# Mutating an antibody Fv against SinR

The target is the bacterial HTH-type transcriptional regulator SinR: MAKVNVKEYREKKNYTLRQLARISGVAKSTISKVENGRCSPSINTLEKIAIGLNVRITDLFESDYK

The starting Fv, with its heavy chain (HC) and light chain (LC) each numbered sequentially: VH: QVQLQQSAAELARPGASVKMSCKASGYTFSRYEMHWVKQRPGQGLEWIGYILMRADYTEYNQNFKDKTTLTADKSSSTAYMQLNSLTSEDSAVYYCARDTIRLKFAYWGQGTLVTVSA VL: DIVLTQSPASLAVSLGQRATISCRASESLIVGGHNNLNWFQQTPGQPPKLLIYGASTLQSGVPARFSGSGSGTDFSLNIHPMEEDDTAMYFCQQQRKLPYTFGGGTKLEIK

Modelled complex:
Amino acid sequence: MAKVNVKEYREKKNYTLRQLARISGVAKSTISKVENGRCSPSINTLEKIAIGLNVRITDLFESDYK
Amino acid sequence: QVQLQQSAAELARPGASVKMSCKASGYTFSRYEMHWVKQRPGQGLEWIGYILMRADYTEYNQNFKDKTTLTADKSSSTAYMQLNSLTSEDSAVYYCARDTIRLKFAYWGQGTLVTVSA
Amino acid sequence: DIVLTQSPASLAVSLGQRATISCRASESLIVGGHNNLNWFQQTPGQPPKLLIYGASTLQSGVPARFSGSGSGTDFSLNIHPMEEDDTAMYFCQQQRKLPYTFGGGTKLEIK
């Protein structure tokens, strides 16, 4: 099962949830749910978050099948 | 083809202000952070801060927060840095640099020399 | 602030030999399993040039004689074989957290 890791990268940038939402264009509630494991984001949602955090999409998840 | 072209050297007196520019080409200016770095003669490098136009966001090293103002003009793809209340400690070369994916500094401007003298 | 300590401050190496420059961080540079440590080369009158990112990944267009190693807090830049064009200042830099910081630099010369 893929594990999503957005929070560590958001905190590296010193962004609040609200700031990342503004920067990425992803709703604050969606980012919160993704960080807490309460939803599985689409690839498009992860891409928006990755652009906002200036990382690769593949940095935002861990999987043996990368 | 990514190019960062910085404005010409500045000669200024103590207490004055200067504003330098960094014109970007070869990429979508608003999508990437534009960082600024100070280098005093014969010394190391000091990170000043960055601006991200897409989010109207600036971040500063605390040591430069009262000294510098970072701005940008999306229509001309140009980032600006203003230095205020100049002293001899501000005499340095100032670089702009663009991050690439994974937060590395792959692209640099040629530098703007600021000389502060009485 | 994360402090980066480079050693030595100055190094002279014969053509064809190995140069080794170290960088030690005051705290781990790992985020998400990746090291946030870069190496730069700077010749006089020029901007810094990125050589290595992520501690060990060679930047595009950089000769294979440059290599980086280490993890966490202890890192090294290796140049082998040493060539005339490698005379420069070398800096490590962390992007693990704000404010980003640089090492004090190492001057590398031909012996």

All structures and binding effects here are computed by a model rather than measured.

## The HC loops at SinR's I23 and N54

Round 1 tests HC R54→I, and the predicted effect is negative. In CDR-H2, the arginine hydrogen-bonds to the backbone of SinR's I23 and I51 and rests against I51. Isoleucine has no side-chain donor to make such bonds, a likely reason why the model cannot place the variant reliably. The starting design remains the parent sequence.

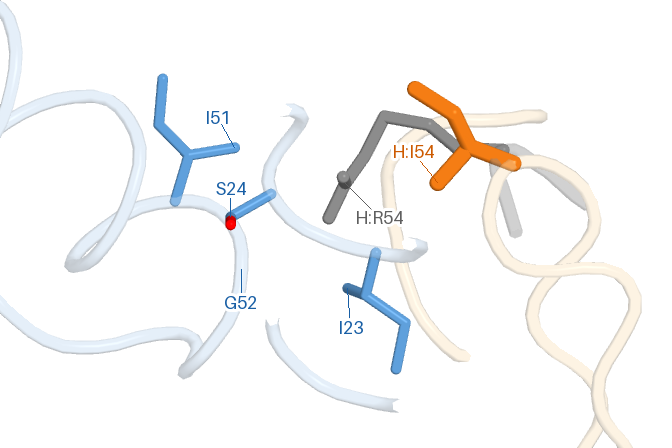
HC R54→I laid onto the earlier pose near SinR's I23, S24, I51 and G52, with the old side chain gray, the new one orange and target residues blue. These views use one predicted model apiece and draw its polar contacts as dashes; the description keeps to bonds found in a majority of the models.

In round 2, HC T100→H ranks about level with the parent sequence and is not kept. This CDR-H3 position loses its backbone hydrogen bond to SinR's N54, and HC R102 loses its contact with the target's R56 and its salt bridge to D59. A new contact between LC L98 and SinR's K13 may partly compensate.

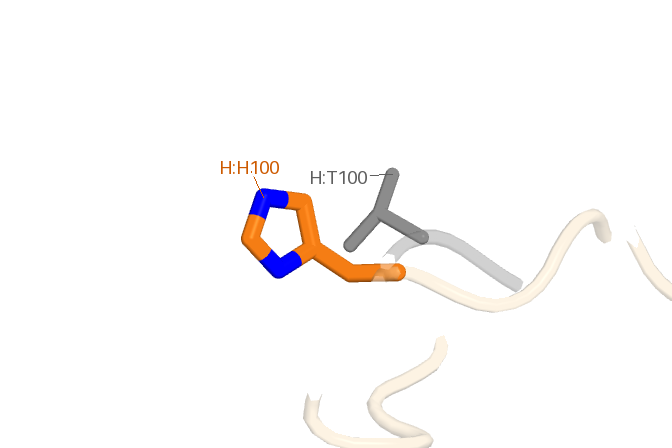
HC T100→H, with no SinR residue near enough to be drawn.

Round 3, HC Y57→R, brings a predicted loss. The CDR-H2 tyrosine lies against SinR's Y15, whereas the variant has no dependable pose. A flexible, charged side chain is probably a poor substitute for a ring here, so tyrosine stays.

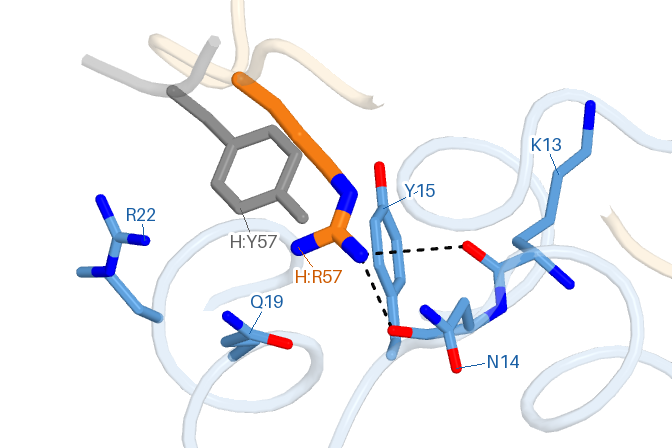
HC Y57→R beside SinR's K13, N14, Y15, Q19 and R22.

HC D99→Y, in round 4, ranks lower and is dropped. The CDR-H3 aspartate only grazes SinR's N54, so lost contacts explain little. A bulky ring might disturb the loop, but the variant's placement is too uncertain to tell.

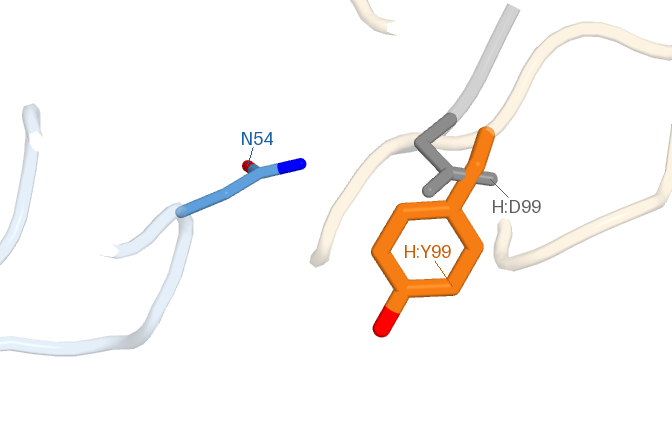
HC D99→Y near SinR's N54.

## The loops around SinR's E8, K12 and K13

Round 5 combines LC G32→N/K97→E and is computed to be unfavorable. In the parent sequence, the backbone of G32 in CDR-L1 hydrogen-bonds to SinR's E8, while K97 in CDR-L3 brushes the target's K12. The variant does not settle into a convincing pose, and the blame cannot be assigned to either mutation. Both are discarded.

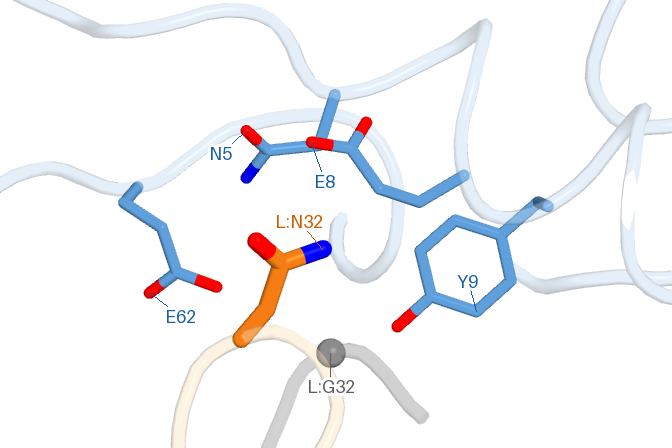
LC G32→N near SinR's N5, E8, Y9 and E62.

For LC V31→F, in round 6, the predicted effect is positive. Like valine, phenylalanine sits against SinR's E8, Y9 and K12, on one face of a helix. Its ring presumably covers the tyrosine and the aliphatic stems of the charged residues more fully. Some contacts disappear: the LC G32 hydrogen bond to E8, and the packing of HC R102 against R56 and HC L103 against K12. This variant becomes the parent sequence.

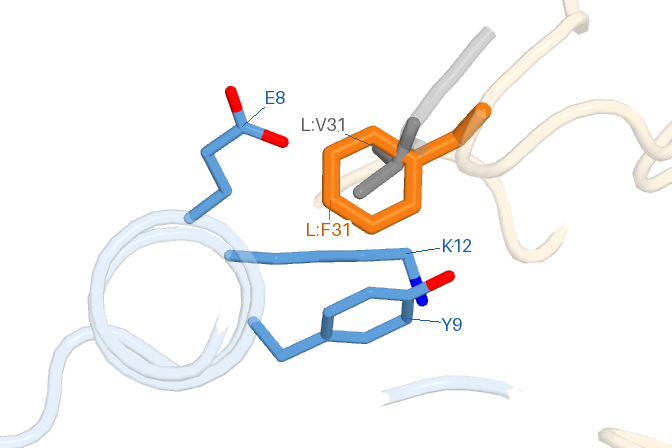
LC V31→F with SinR's E8, Y9 and K12.

Round 7 makes HC E33→D/Y50→E, a large predicted loss. E33 in CDR-H1 forms a salt bridge with SinR's K13, and Y50 in CDR-H2 hydrogen-bonds to its Y15. Aspartate keeps the charge but shortens the reach, while glutamate replaces a ring and a hydroxyl donor with another acid. Either could be responsible, and the model finds no trustworthy arrangement. Neither is retained.

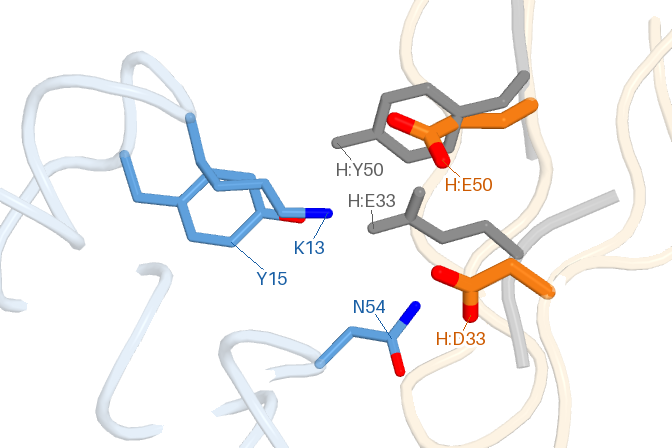
HC E33→D/Y50→E near SinR's K13, Y15 and N54.

In round 8, HC K104→I/LC G32→K ranks higher. LC G32 has only slight contact with SinR's Y9, but lysine lies along N5, E8 and Y9 and forms a salt bridge with E8. In CDR-H3, K104 has no consistent partner, and isoleucine just reaches the target's K13. The backbone hydrogen bond from HC A55 to SinR's R22 is lost. The new charge pair is a plausible explanation, although neither mutation is tested alone. Both enter the parent sequence.

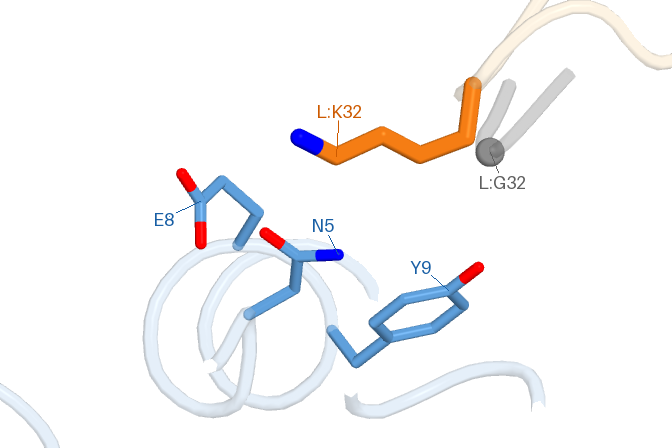
LC G32→K with SinR's N5, E8 and Y9.

LC F31→W, in round 9, is computed to be unfavorable. Tryptophan meets the same SinR residues, E8, Y9 and K12. Elsewhere, HC A55 regains its hydrogen bond to R22, but HC R102 loses its salt bridge to D59. The larger ring may shift the Fv on the target, and phenylalanine stays.

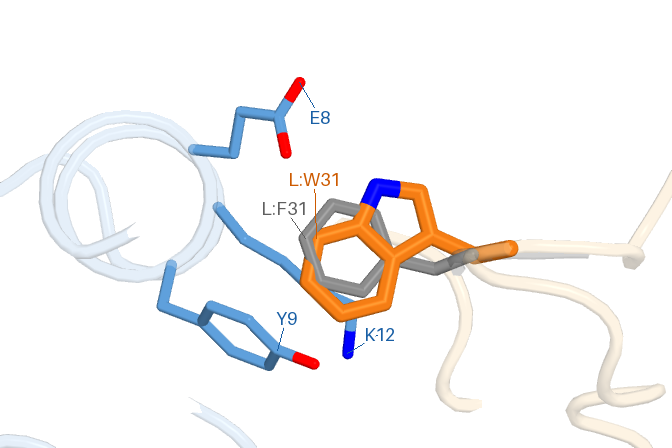
LC F31→W with SinR's E8, Y9 and K12.

## Positions in CDR-H1, CDR-L3 and CDR-H3

Round 10, HC R31→L, is predicted to be about neutral and is not adopted. The CDR-H1 arginine hardly reaches SinR's I51, and leucine makes no lasting contact, so this side chain seems to contribute little.

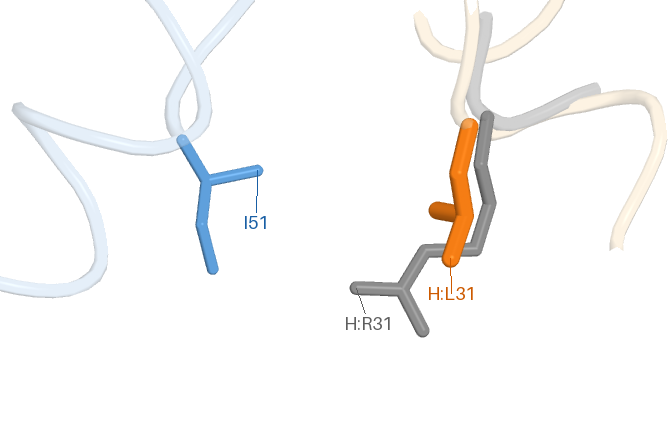
HC R31→L near SinR's I51.

With LC Q95→S in round 11, the ranking is essentially unchanged. Both residues make a backbone hydrogen bond with SinR's K12, so this CDR-L3 contact apparently does not require glutamine's length. The parent sequence keeps Q95.

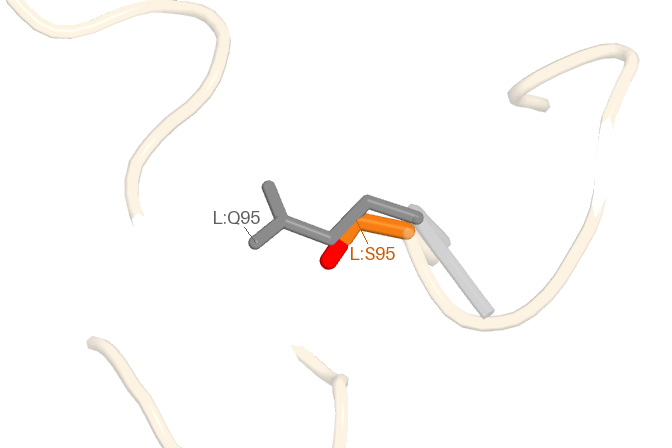
LC Q95→S, with no SinR residue within drawing range.

Round 12 tries HC I101→P, with little predicted change. Proline leans on SinR's V55 as isoleucine does, suggesting that either aliphatic side chain serves at this CDR-H3 position. Isoleucine is retained.

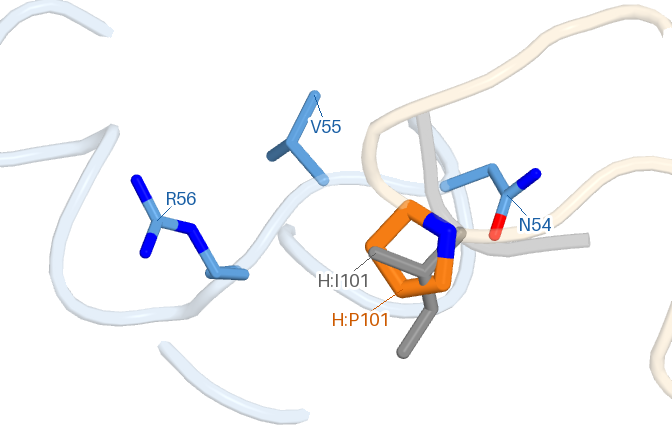
HC I101→P beside SinR's N54, V55 and R56.

## Across CDR-H2, CDR-L1 and CDR-H3

HC A55→G gives a predicted gain in round 13. Alanine contacts SinR's I23, and glycine trades that contact for a backbone hydrogen bond to R22. Alanine makes this bond in some other designs, so glycine may simply let CDR-H2 reach the required geometry more easily. The mutation joins the parent sequence.

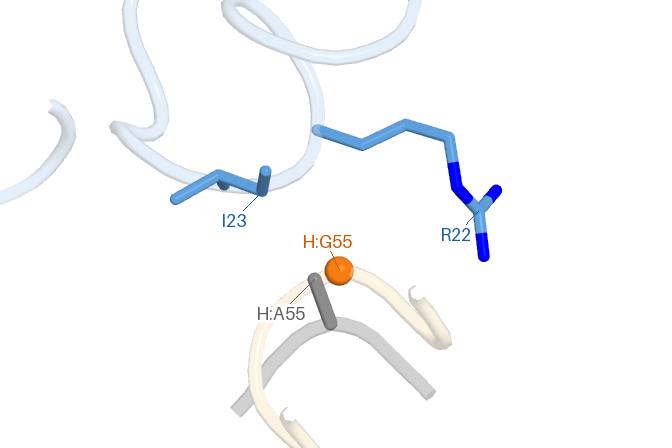
HC A55→G beside SinR's R22 and I23.

In round 14, LC F31→R ranks far lower and is set aside. The ring that covers SinR's E8, Y9 and K12 is gone, and the model is unsure where the variant sits. Although E8 offers an opposite charge, arginine would also lie near the target's K12 and next to LC K32. This spot appears to prefer a nonpolar surface.

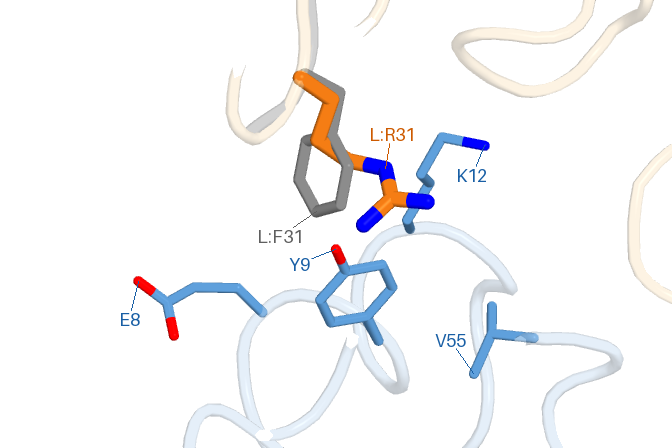
LC F31→R laid onto the earlier pose near SinR's E8, Y9, K12 and V55.

Round 15, HC L103→D, is computed to be favorable. Leucine in CDR-H3 only skims SinR's N54, whereas aspartate hydrogen-bonds to it and forms a salt bridge with K13. A carboxylate seems better matched to these polar neighbors.

Other contacts adjust as well. HC R54 gains a hydrogen bond to the backbone of SinR's I51, and LC L98 meets K13. HC I101 takes over from HC R102 in packing against R56, but loses a backbone hydrogen bond to N54. D103 is carried into the parent sequence.

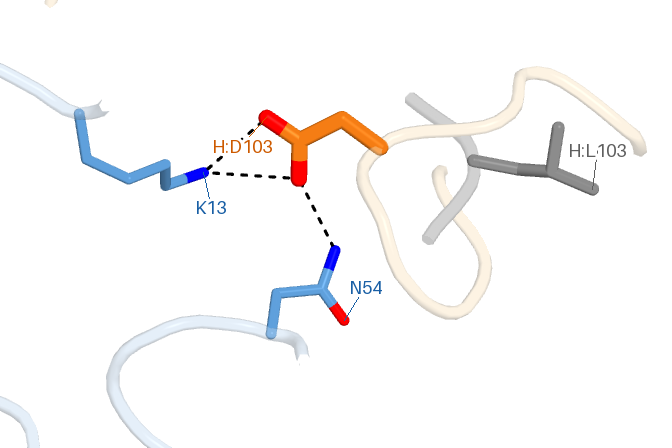
HC L103→D with SinR's K13 and N54.

Round 16 pairs HC T100→H/I101→Y, and the predicted effect is negative. Histidine keeps the backbone hydrogen bond to SinR's N54, and tyrosine still lies against V55 and R56, so the contacts do not explain the loss. T100→H alone is neutral in round 2, which casts suspicion on the tyrosine or the combination, though that test uses a different parent sequence. Both mutations are dropped.

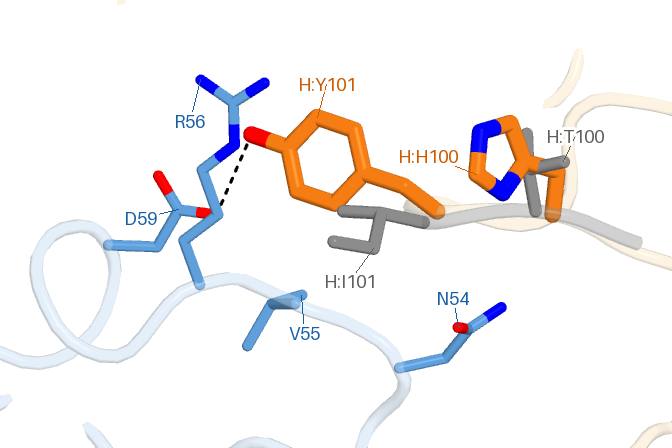
HC T100→H/I101→Y near SinR's N54, V55, R56 and D59.

In round 17, HC R54→F produces a large predicted loss and is not kept. Phenylalanine touches SinR's I23 and I51 but cannot reproduce arginine's hydrogen bonds to their backbone. Together with round 1, this suggests that hydrophobic contact cannot replace those bonds.

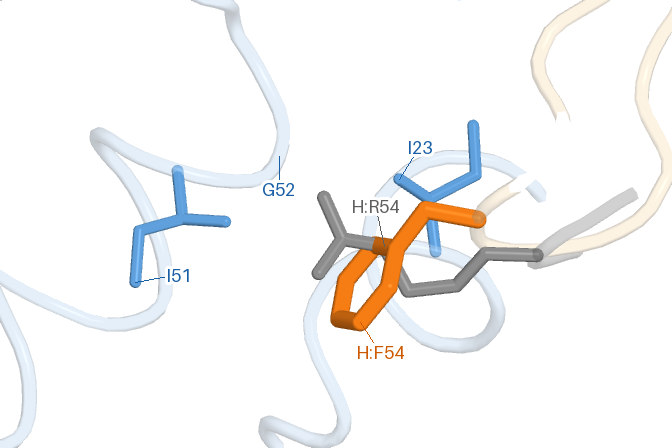
HC R54→F beside SinR's I23, I51 and G52.

## What SinR asks of a binder

The best design is the one from round 15, carrying HC A55→G/L103→D/K104→I and LC V31→F/G32→K. It ranks far higher than the start, and its interface is predicted with confidence.

Its sequence is: VH: QVQLQQSAAELARPGASVKMSCKASGYTFSRYEMHWVKQRPGQGLEWIGYILMRGDYTEYNQNFKDKTTLTADKSSSTAYMQLNSLTSEDSAVYYCARDTIRDIFAYWGQGTLVTVSA VL: DIVLTQSPASLAVSLGQRATISCRASESLIFKGHNNLNWFQQTPGQPPKLLIYGASTLQSGVPARFSGSGSGTDFSLNIHPMEEDDTAMYFCQQQRKLPYTFGGGTKLEIK

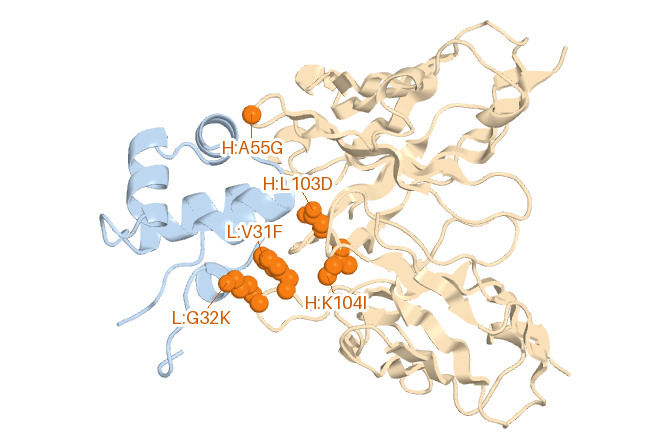
The final complex, with SinR pale blue, the Fv pale orange and the side chains that differ from the start as orange spheres.

Against SinR's E8, Y9 and K12, the predictions favor phenylalanine at LC 31 over valine, tryptophan and arginine. Beside it, lysine at LC 32 pairs with E8, though its predicted gain is shared with HC I104.

At SinR's K13, they favor acidic partners: HC E33 and HC D103, the latter also bonding to N54. HC Y50 and Y57 supply a hydrogen bond and ring contact to the target's Y15. Near its R22, I23 and I51, the preference is for arginine at HC 54 to engage the backbone, followed by glycine at HC 55.

Along SinR's N54 to D59, the modelled interface uses hydrogen bonds from HC D99, T100 and R102, an aliphatic residue at HC 101, and the salt bridge from HC R102 to D59. HC 31 and LC 95 tolerate the mutations tried.

The predictions argue against hydrophobic replacements for HC R54, arginine at HC 57 or LC 31, and added bulk at HC 99 or beyond phenylalanine at LC 31. They also disfavor the pairs HC E33→D/Y50→E, HC T100→H/I101→Y and LC G32→N/K97→E.